Antibody changes against a thioredoxin family protein

The target was a thioredoxin family protein from Pseudomonadota: MLCFNSLAESDFHHELAASTGPVLVMFGAPGCGTCRKVEKLLPQAVAGLVTGLYKVDVQQSMGLARAYEVFHLPALFLFVDGRYHAAIESEVTAVKMQQALEQALAAPPQDEP

The starting antibody Fv, numbered sequentially along each chain: VH: EVQLQQSGAELVKPGASVKLSCTASGFLIDEVYLHWVKQRPEKGLEWIGRIAASSGRIKYDPKFQDKATITADTSSNTAYLQLSSLTSEDTAVYYCAGYWLFDSVYWGQGTTLTVSS VL: DIQMTQSPASLSASVGETVTITCRASGNIGIRLAWYQQKQGKSPQLLVYNADELADGVPSRFSGSGSGTQYSLKINSLQPEDFGSYYCQHVSIIPYTFGGGTKLEIK

Co-folded model of the target and the binder:
Amino acid sequence: MLCFNSLAESDFHHELAASTGPVLVMFGAPGCGTCRKVEKLLPQAVAGLVTGLYKVDVQQSMGLARAYEVFHLPALFLFVDGRYHAAIESEVTAVKMQQALEQALAAPPQDEP
Amino acid sequence: EVQLQQSGAELVKPGASVKLSCTASGFLIDEVYLHWVKQRPEKGLEWIGRIAASSGRIKYDPKFQDKATITADTSSNTAYLQLSSLTSEDTAVYYCAGYWLFDSVYWGQGTTLTVSS
Amino acid sequence: DIQMTQSPASLSASVGETVTITCRASGNIGIRLAWYQQKQGKSPQLLVYNADELADGVPSRFSGSGSGTQYSLKINSLQPEDFGSYYCQHVSIIPYTFGGGTKLEIK
Repeated sequence: MLCFNSLAESDFHHELAASTGPVLVMFGAPGCGTCRKVEKLLPQAVAGLVTGLYKVDVQQSMGLARAYEVFHLPALFLFVDGRYHAAIESEVTAVKMQQALEQALAAPPQDEP
Repeated sequence: EVQLQQSGAELVKPGASVKLSCTASGFLIDEVYLHWVKQRPEKGLEWIGRIAASSGRIKYDPKFQDKATITADTSSNTAYLQLSSLTSEDTAVYYCAGYWLFDSVYWGQGTTLTVSS
Repeated sequence: DIQMTQSPASLSASVGETVTITCRASGNIGIRLAWYQQKQGKSPQLLVYNADELADGVPSRFSGSGSGTQYSLKINSLQPEDFGSYYCQHVSIIPYTFGGGTKLEIK
């Protein structure tokens, strides 16, 4: 079962650069109700679709949130082999996440914000 | 107390420009994304654009790109909306709104702009 | 650009009734939808964010639902203070467009 690994400003780029395959990074906050729901649902919804899950607490890492132009929470970003690939907007179900991730992976990487 | 205070009503002639202000108290404008919204009674709410005052990055609805200029001055804790080449279509109430990252929106009281010859 | 189609444009209802307002997006916006209430002469006020999360202080008779392209705001047991205008807004991709609004009149 996938588990979230926490990232902060100090280790974000280093840890992601070391990752392989498709991974998801969630920006969220403890006080965000939707973030808590997504955090519970996402591991199961993307099982077999990604190799890792990461989370960033925007209240502890405001500089990262601003760098990625995170406006609302939660925000999901797909990285592939350590490189930014896409922002992901989807309902958190197995069917919808598979569709979103397949569509994103079929397209060229977006420009990193 | 968190508050966004907007400048007073404006009556201006067609072809002129106007600069509307929005001053934050109780927080710093570089802590939020600050948005501008236009409202005409027959048209409802229209999103104009936003500024991230911390970075100076600005995004506009393309239909306002040549009409509106959004700026911010972090030293005075104030954001601005400048509207150029005014026409009667610019007659509206203009709101600033401070959006936090998830569940909080602070709205200013609105500024009425009337463009009349 | 994603367009928000809000219906109905106006609605009359009696105190105690249940009403539903809908918004449809021209493209997938996931859960990135907010609902606002605006009373005459006042600024909009956030009711719902992320499609179904109530903002602080909003009575539980309000509820939001939907995902993808179709969304609803439901008001159970309508109260006199609920009259006014309601707007949806997506916050998925810029521009963050609003629906056309629904004027709710209490009879």

All structures and binding outcomes described here were computed, and none was measured in an experiment.

Round 1 made heavy-chain S54Q in CDR-H2 and Y99D in CDR-H3. The starting template had no reliable binding pose, so neither old residue had known partners. Predicted affinity decreased, and both changes were dropped. The variant also lacked a dependable pose, leaving no contacts to explain the result.

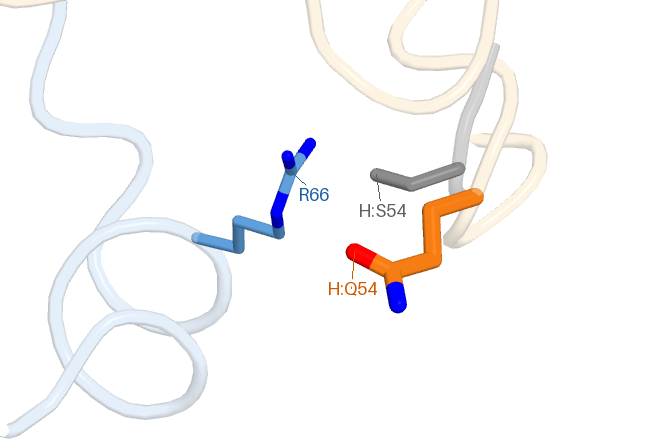
Heavy-chain S54Q near target Arg66, with the old side chain gray, the new one orange and target residues blue. These views use one predicted model apiece and draw its polar contacts as dashes; some don't hold up in repeat predictions, and the text doesn't count them.

Round 2 tried heavy-chain Y33I in CDR-H1 and D103N in CDR-H3, with light-chain I93Y in CDR-L3, again at positions without established contacts. Predicted binding was stronger, and this became the template. A defined pose emerged: heavy-chain Ile33 lay against target Glu69 and Phe71, heavy-chain Asn103 hydrogen-bonded to the target Leu73 backbone, and light-chain Tyr93 rested on target Glu89. A compact hydrophobe may suit the phenyl ring, and an amide can donate a hydrogen bond where aspartate cannot, but the three shared the credit.

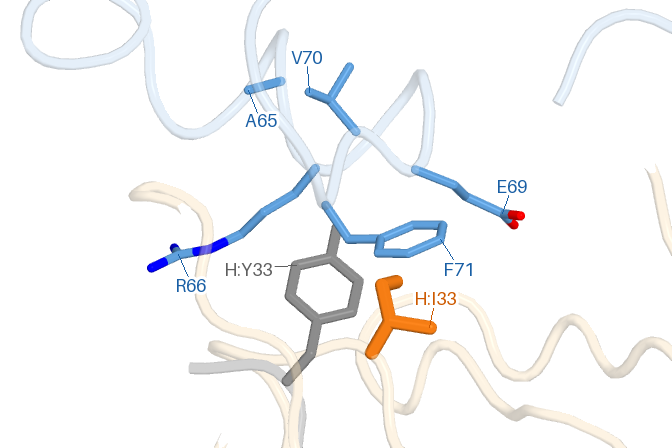
Heavy-chain Y33I beside target Glu69, Val70 and Phe71.

Round 3 combined heavy-chain S54D and R57D with light-chain V91K. On the target, the serine had grazed Arg66, and the valine had touched Phe71 and His72. The arginine had formed a salt bridge with Glu69 and hydrogen bonds to the Ala67 and Pro113 backbones. Predicted affinity decreased sharply, and the template stood. The pose became uncertain, plausibly because one acid now faced another and a lysine charge sat against aromatic rings.

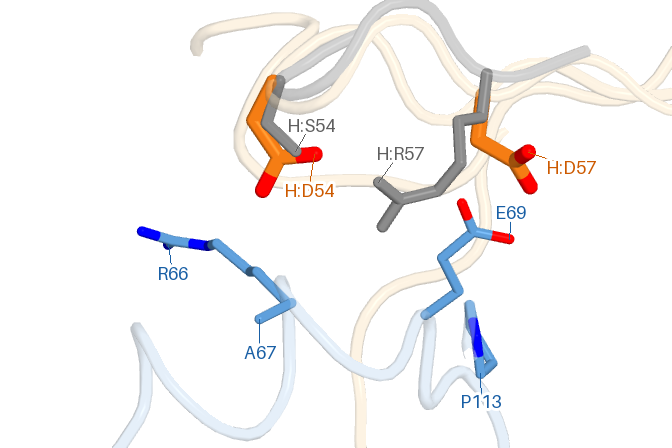
Heavy-chain R57D and S54D, laid onto the earlier design's pose, with target Arg66, Ala67, Glu69 and Pro113.

In round 4 the changes were heavy-chain D30T and light-chain S92G and Y96D. The old residues had, respectively, brushed target Arg66, leaned on target Glu89 and packed against target Phe71. The set was predicted to be very harmful and was discarded. No clear pose survived; replacing an aromatic neighbor of Phe71 with a charge was a likely cause.

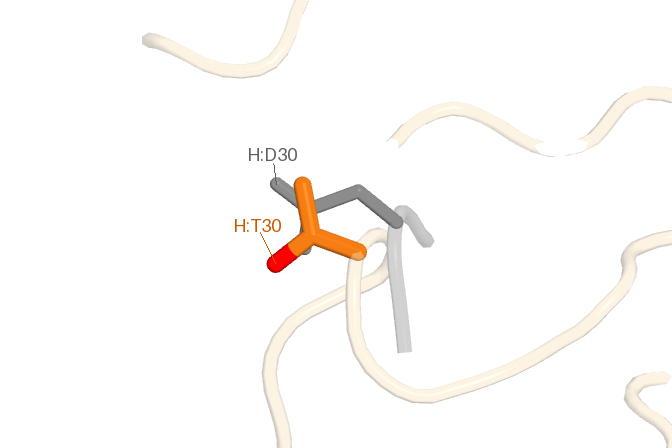
Heavy-chain D30T, with no target residue close enough to be drawn.

Round 5 introduced heavy-chain R57L, at the arginine paired with target Glu69, and light-chain S92I and Y93M, where both old residues had touched target Glu89. Predicted binding was weaker, so the template stayed. The model could not place the variant reliably, perhaps because leucine offered neither the arginine's charge nor its hydrogen bonds.

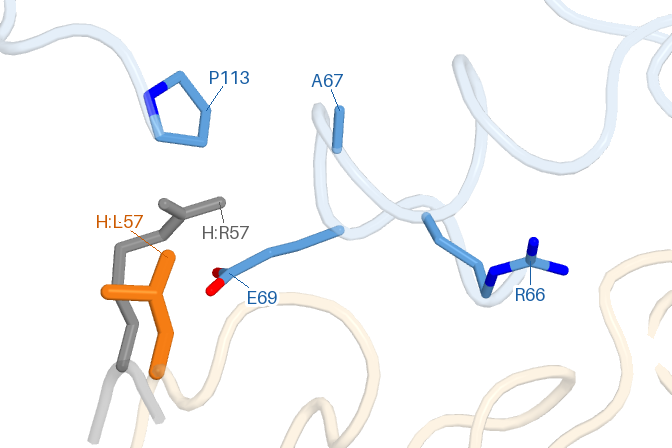
Heavy-chain R57L with target Arg66, Ala67, Glu69 and Pro113.

Round 6 made light-chain G30V and R32G in CDR-L1. The glycine had only skimmed target Ser90 and Glu91, whereas the arginine had a salt bridge to target Glu89 and hydrogen bonds to target His72 and the Pro74 backbone. A large decrease in predicted affinity ruled the pair out. The pose was no longer secure, probably because glycine removed that whole polar network.

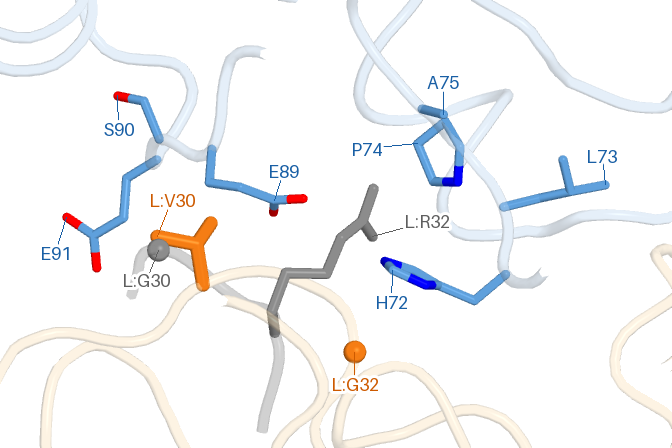
Light-chain R32G and G30V near target His72, Pro74, Glu89, Ser90 and Glu91.

Round 7 paired heavy-chain N103I with light-chain Y96W. The asparagine had bonded to the target Leu73 backbone, and the tyrosine had touched target Phe71. The pair was predicted to be harmful and was not kept. Tryptophan still reached Phe71, but isoleucine made no lasting contact. Heavy-chain Leu101 also lost target Ala65 and Val70, and heavy-chain Phe102 lost target Gln59, suggesting that the hydrogen bond had helped seat CDR-H3.

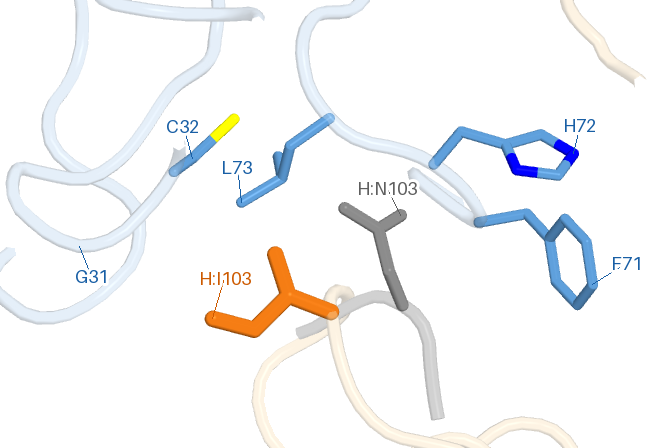
Heavy-chain N103I near target Phe71, His72 and Leu73.

Round 8 tested heavy-chain I33L and R50K. The isoleucine had sat against target Glu69 and Phe71, and the arginine, in CDR-H2, had salt-bridged to Glu69. Predicted affinity decreased, leaving the template in place. Although both changes were conservative, the pose became unreliable, so side-chain shape may have mattered as well as charge and hydrophobicity.

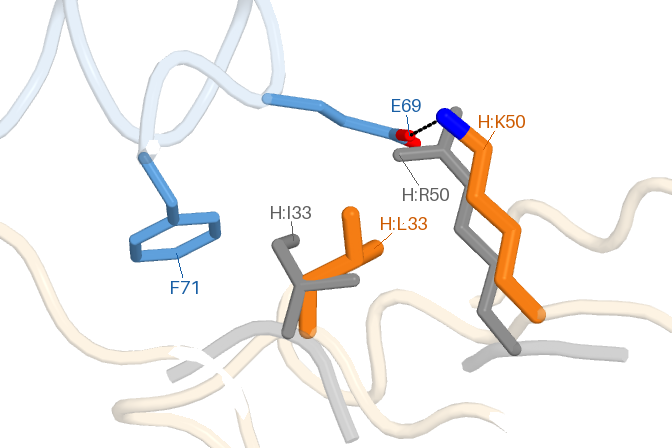
Heavy-chain I33L and R50K with target Glu69 and Phe71.

Round 9 brought together heavy-chain I33V and F102W and light-chain R32K. On the target, the isoleucine had contacted Glu69 and Phe71, the phenylalanine Val58 and Gln59, and the arginine His72, Pro74 and Glu89. Predicted binding was much weaker, and none was retained. No trustworthy pose remained. Lysine may have been unable to bridge several partners as arginine did, though either size change could also have hurt.

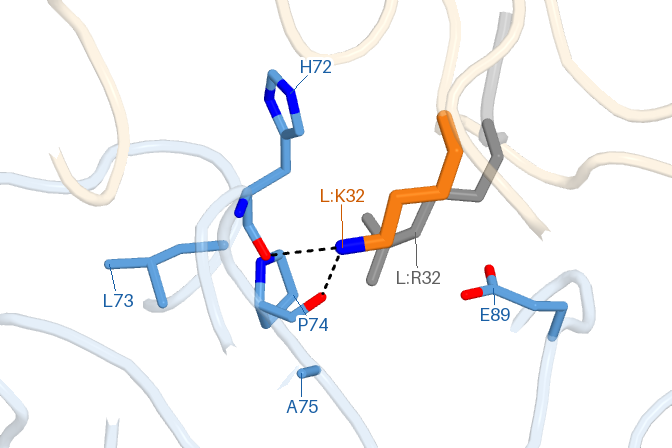
Light-chain R32K with target His72, Pro74 and Glu89.

Round 10 returned to heavy-chain R57L, at the partner of target Glu69, now with heavy-chain L101V, where leucine had covered target Ala65 and Val70. Predicted affinity decreased steeply, and the template was unchanged. The pose was again unresolved; a shorter hydrophobe may have compounded the missing salt bridge.

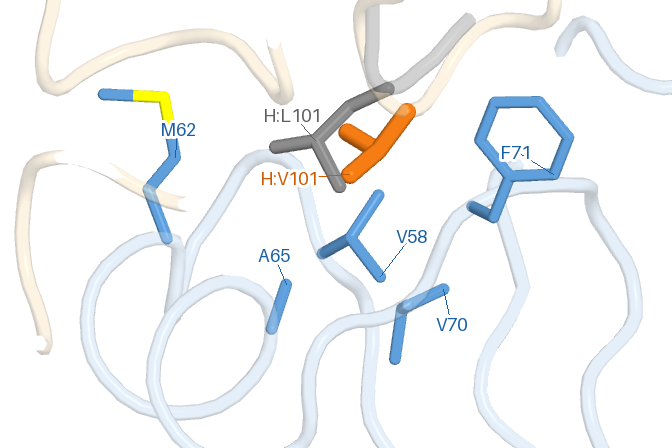
Heavy-chain L101V near target Val58, Met62, Ala65 and Val70.

Round 11 made heavy-chain E31V and light-chain R32W and S92R. The glutamate had lightly touched target Arg66, the arginine had linked target His72, Pro74 and Glu89, and the serine had also met Glu89. Predicted binding was weaker, and the changes were set aside. On the target, valine now packed against Arg66, tryptophan kept only packing with His72, and the new arginine bonded to the Glu89 backbone. CDR-H3 traded some contacts for others. The gains apparently did not repay the lost salt bridge and hydrogen bonds.

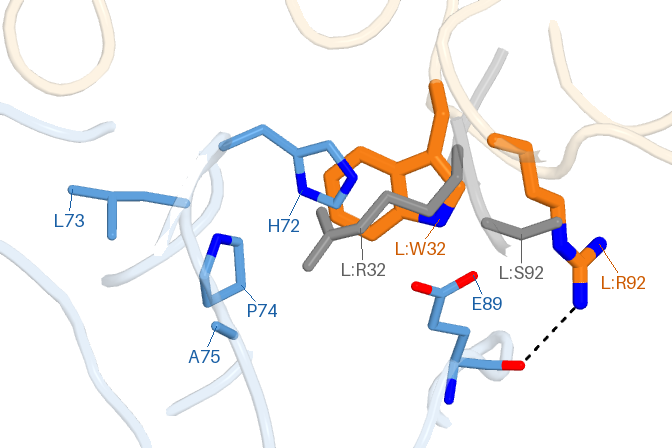
Light-chain R32W and S92R with target His72, Pro74 and Glu89.

Round 12 tried light-chain R32L, S92E and Y96L. The arginine and serine had both engaged target Glu89, and the tyrosine target Phe71. This combination was predicted to be severely harmful and was rejected. It gave no convincing pose, probably because it removed the positive partner of Glu89 while adding an acid nearby.

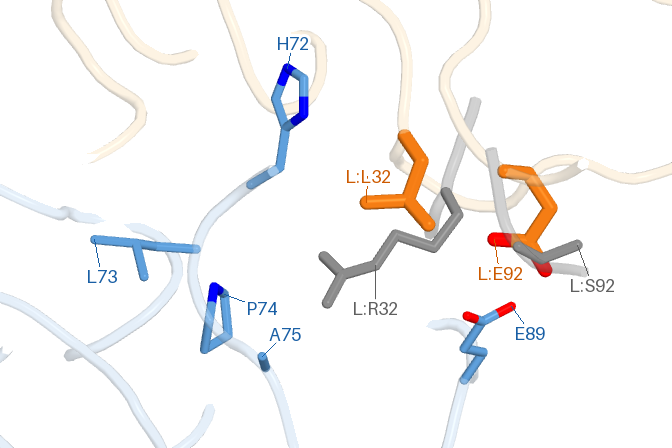
Light-chain R32L and S92E with target His72, Pro74 and Glu89.

Round 13 made light-chain I31Y and V91I. The isoleucine had hardly reached target Thr34, while the valine had lain against target Phe71 and His72. Predicted affinity increased greatly, and the variant became the template. Light-chain Tyr31 now packed on Thr34, and light-chain Ile91 touched His72 and hydrogen-bonded to it through its own backbone. Heavy-chain Leu101 gained target Val58, while heavy-chain Arg57 lost its bond to target Pro113. The larger side chains probably filled the interface better, though neither was tested alone.

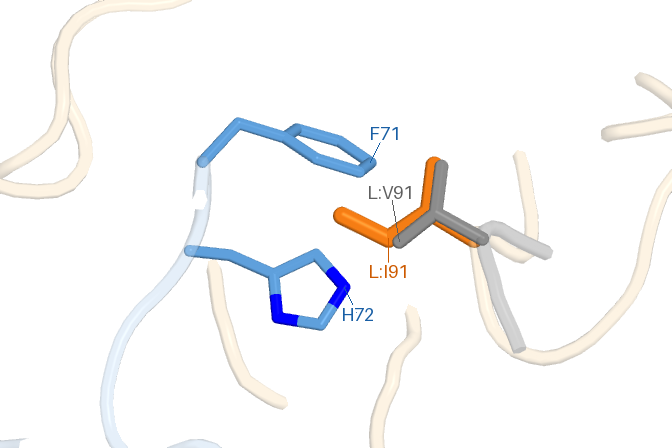
Light-chain V91I beside target Phe71 and His72.

Round 14 combined heavy-chain D30L and L101F with light-chain Y93L. On the target, the aspartate had grazed Arg66, the leucine had covered Val58, Met62, Ala65 and Val70, and the tyrosine now both touched Glu89 and bonded to its backbone. Predicted affinity decreased, so the template was retained. Heavy-chain Leu30 packed on Arg66 and Phe101 kept the same partners, but light-chain Leu93 fell out of contact, the likeliest source of the loss.

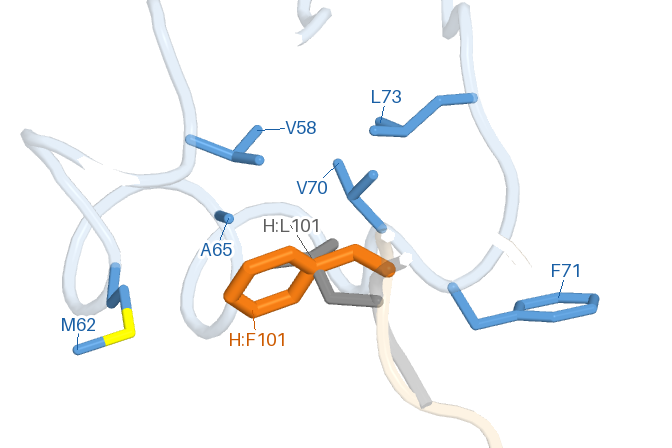
Heavy-chain L101F with target Val58, Met62, Ala65 and Val70.

Round 15 introduced heavy-chain W100D and L101P and light-chain G30A. The tryptophan had just brushed target Phe71, the leucine had occupied the hydrophobic patch around target Met62, and the glycine had skimmed target Ser90 and Glu91. The set was predicted to be helpful and became the template. Aspartate remained marginal, proline kept target Val58, Met62 and Val70 but not Ala65, and alanine settled on Ser90. Glu91 exchanged light-chain Ser67 for light-chain Tyr31 and Gly68, and heavy-chain Asn103 gained target His72. Proline and alanine may have stiffened their loops, but the contacts singled out no cause.

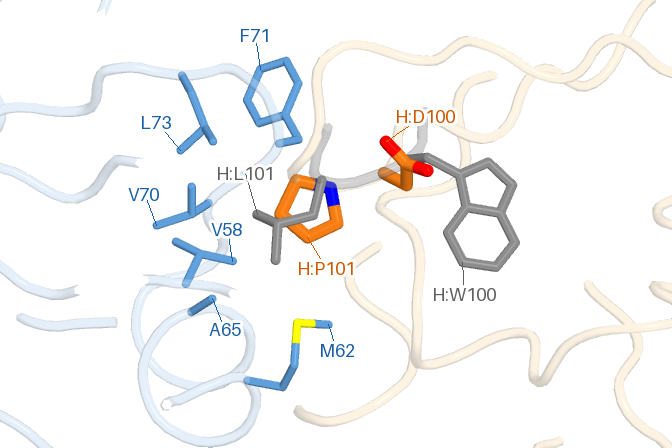
Heavy-chain L101P and W100D near target Val58, Met62, Val70 and Phe71.

Round 16 made heavy-chain A52N and I58T and light-chain S92G. The alanine had touched target Glu69, the isoleucine had no stable partner, and the serine was only fleetingly near target Glu89. Predicted binding was weaker, and the changes were dropped. The new residues made similar contacts, but heavy-chain Ser54 lost target Arg66, heavy-chain Ser55 its hydrogen bond to Glu69, and light-chain Arg32 its hydrogen bond to target His72. The bulkier asparagine may have nudged CDR-H2 out of place.

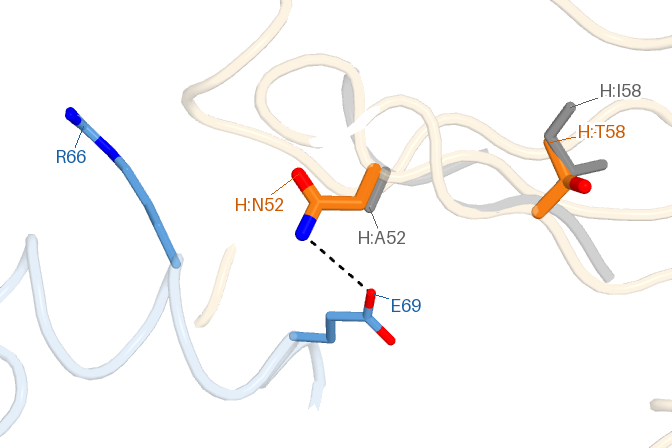
Heavy-chain A52N and I58T near target Arg66 and Glu69.

The best design came from round 15, with a confident modelled interface and much stronger predicted binding than the start. It carried heavy-chain Y33I, W100D, L101P and D103N and light-chain G30A, I31Y, V91I and I93Y.

Its sequence was: VH: EVQLQQSGAELVKPGASVKLSCTASGFLIDEVILHWVKQRPEKGLEWIGRIAASSGRIKYDPKFQDKATITADTSSNTAYLQLSSLTSEDTAVYYCAGYDPFNSVYWGQGTTLTVSS VL: DIQMTQSPASLSASVGETVTITCRASGNIAYRLAWYQQKQGKSPQLLVYNADELADGVPSRFSGSGSGTQYSLKINSLQPEDFGSYYCQHISYIPYTFGGGTKLEIK

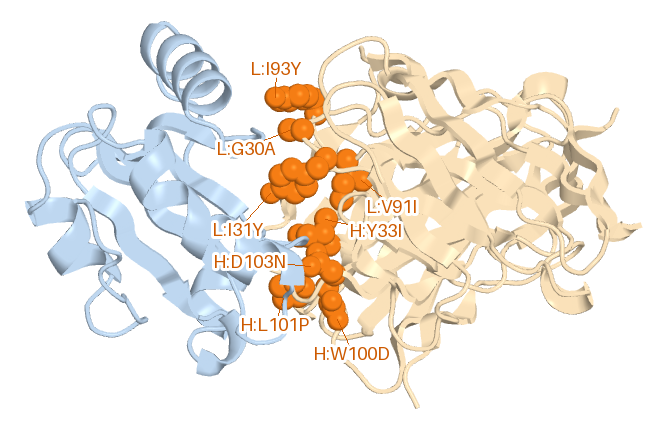
The final complex, with the target pale blue, the binder pale orange and side chains differing from the start as orange spheres.

The predictions favored a binder centered on the target stretch from Glu69 to Pro74. Target Glu69 suited the positive and polar groups of heavy-chain Arg50, Ser55 and Arg57, while target Phe71 suited hydrophobic or aromatic neighbors: heavy-chain Ile33, His35 and Tyr99 and light-chain Tyr96. Heavy-chain Asn103 supplied an amide for the target Leu73 backbone, and heavy-chain Pro101 and Phe102 covered the nonpolar patch around target Val58 and Met62.

On the light-chain side, the models preferred Arg32 spanning target His72, Pro74 and Glu89, with Ile91 at His72 and Tyr93 at Glu89. Light-chain Tyr31 and Asn50 met target Thr34, and light-chain Asp52 and Glu53 paired with target Lys37. Though changes were always tested in groups, the predictions argued against replacing the interface arginines, even with lysine, adding acids beside target Glu69 or Glu89, burying charges against target Phe71, or trading hydrogen-bonding side chains for purely hydrophobic ones.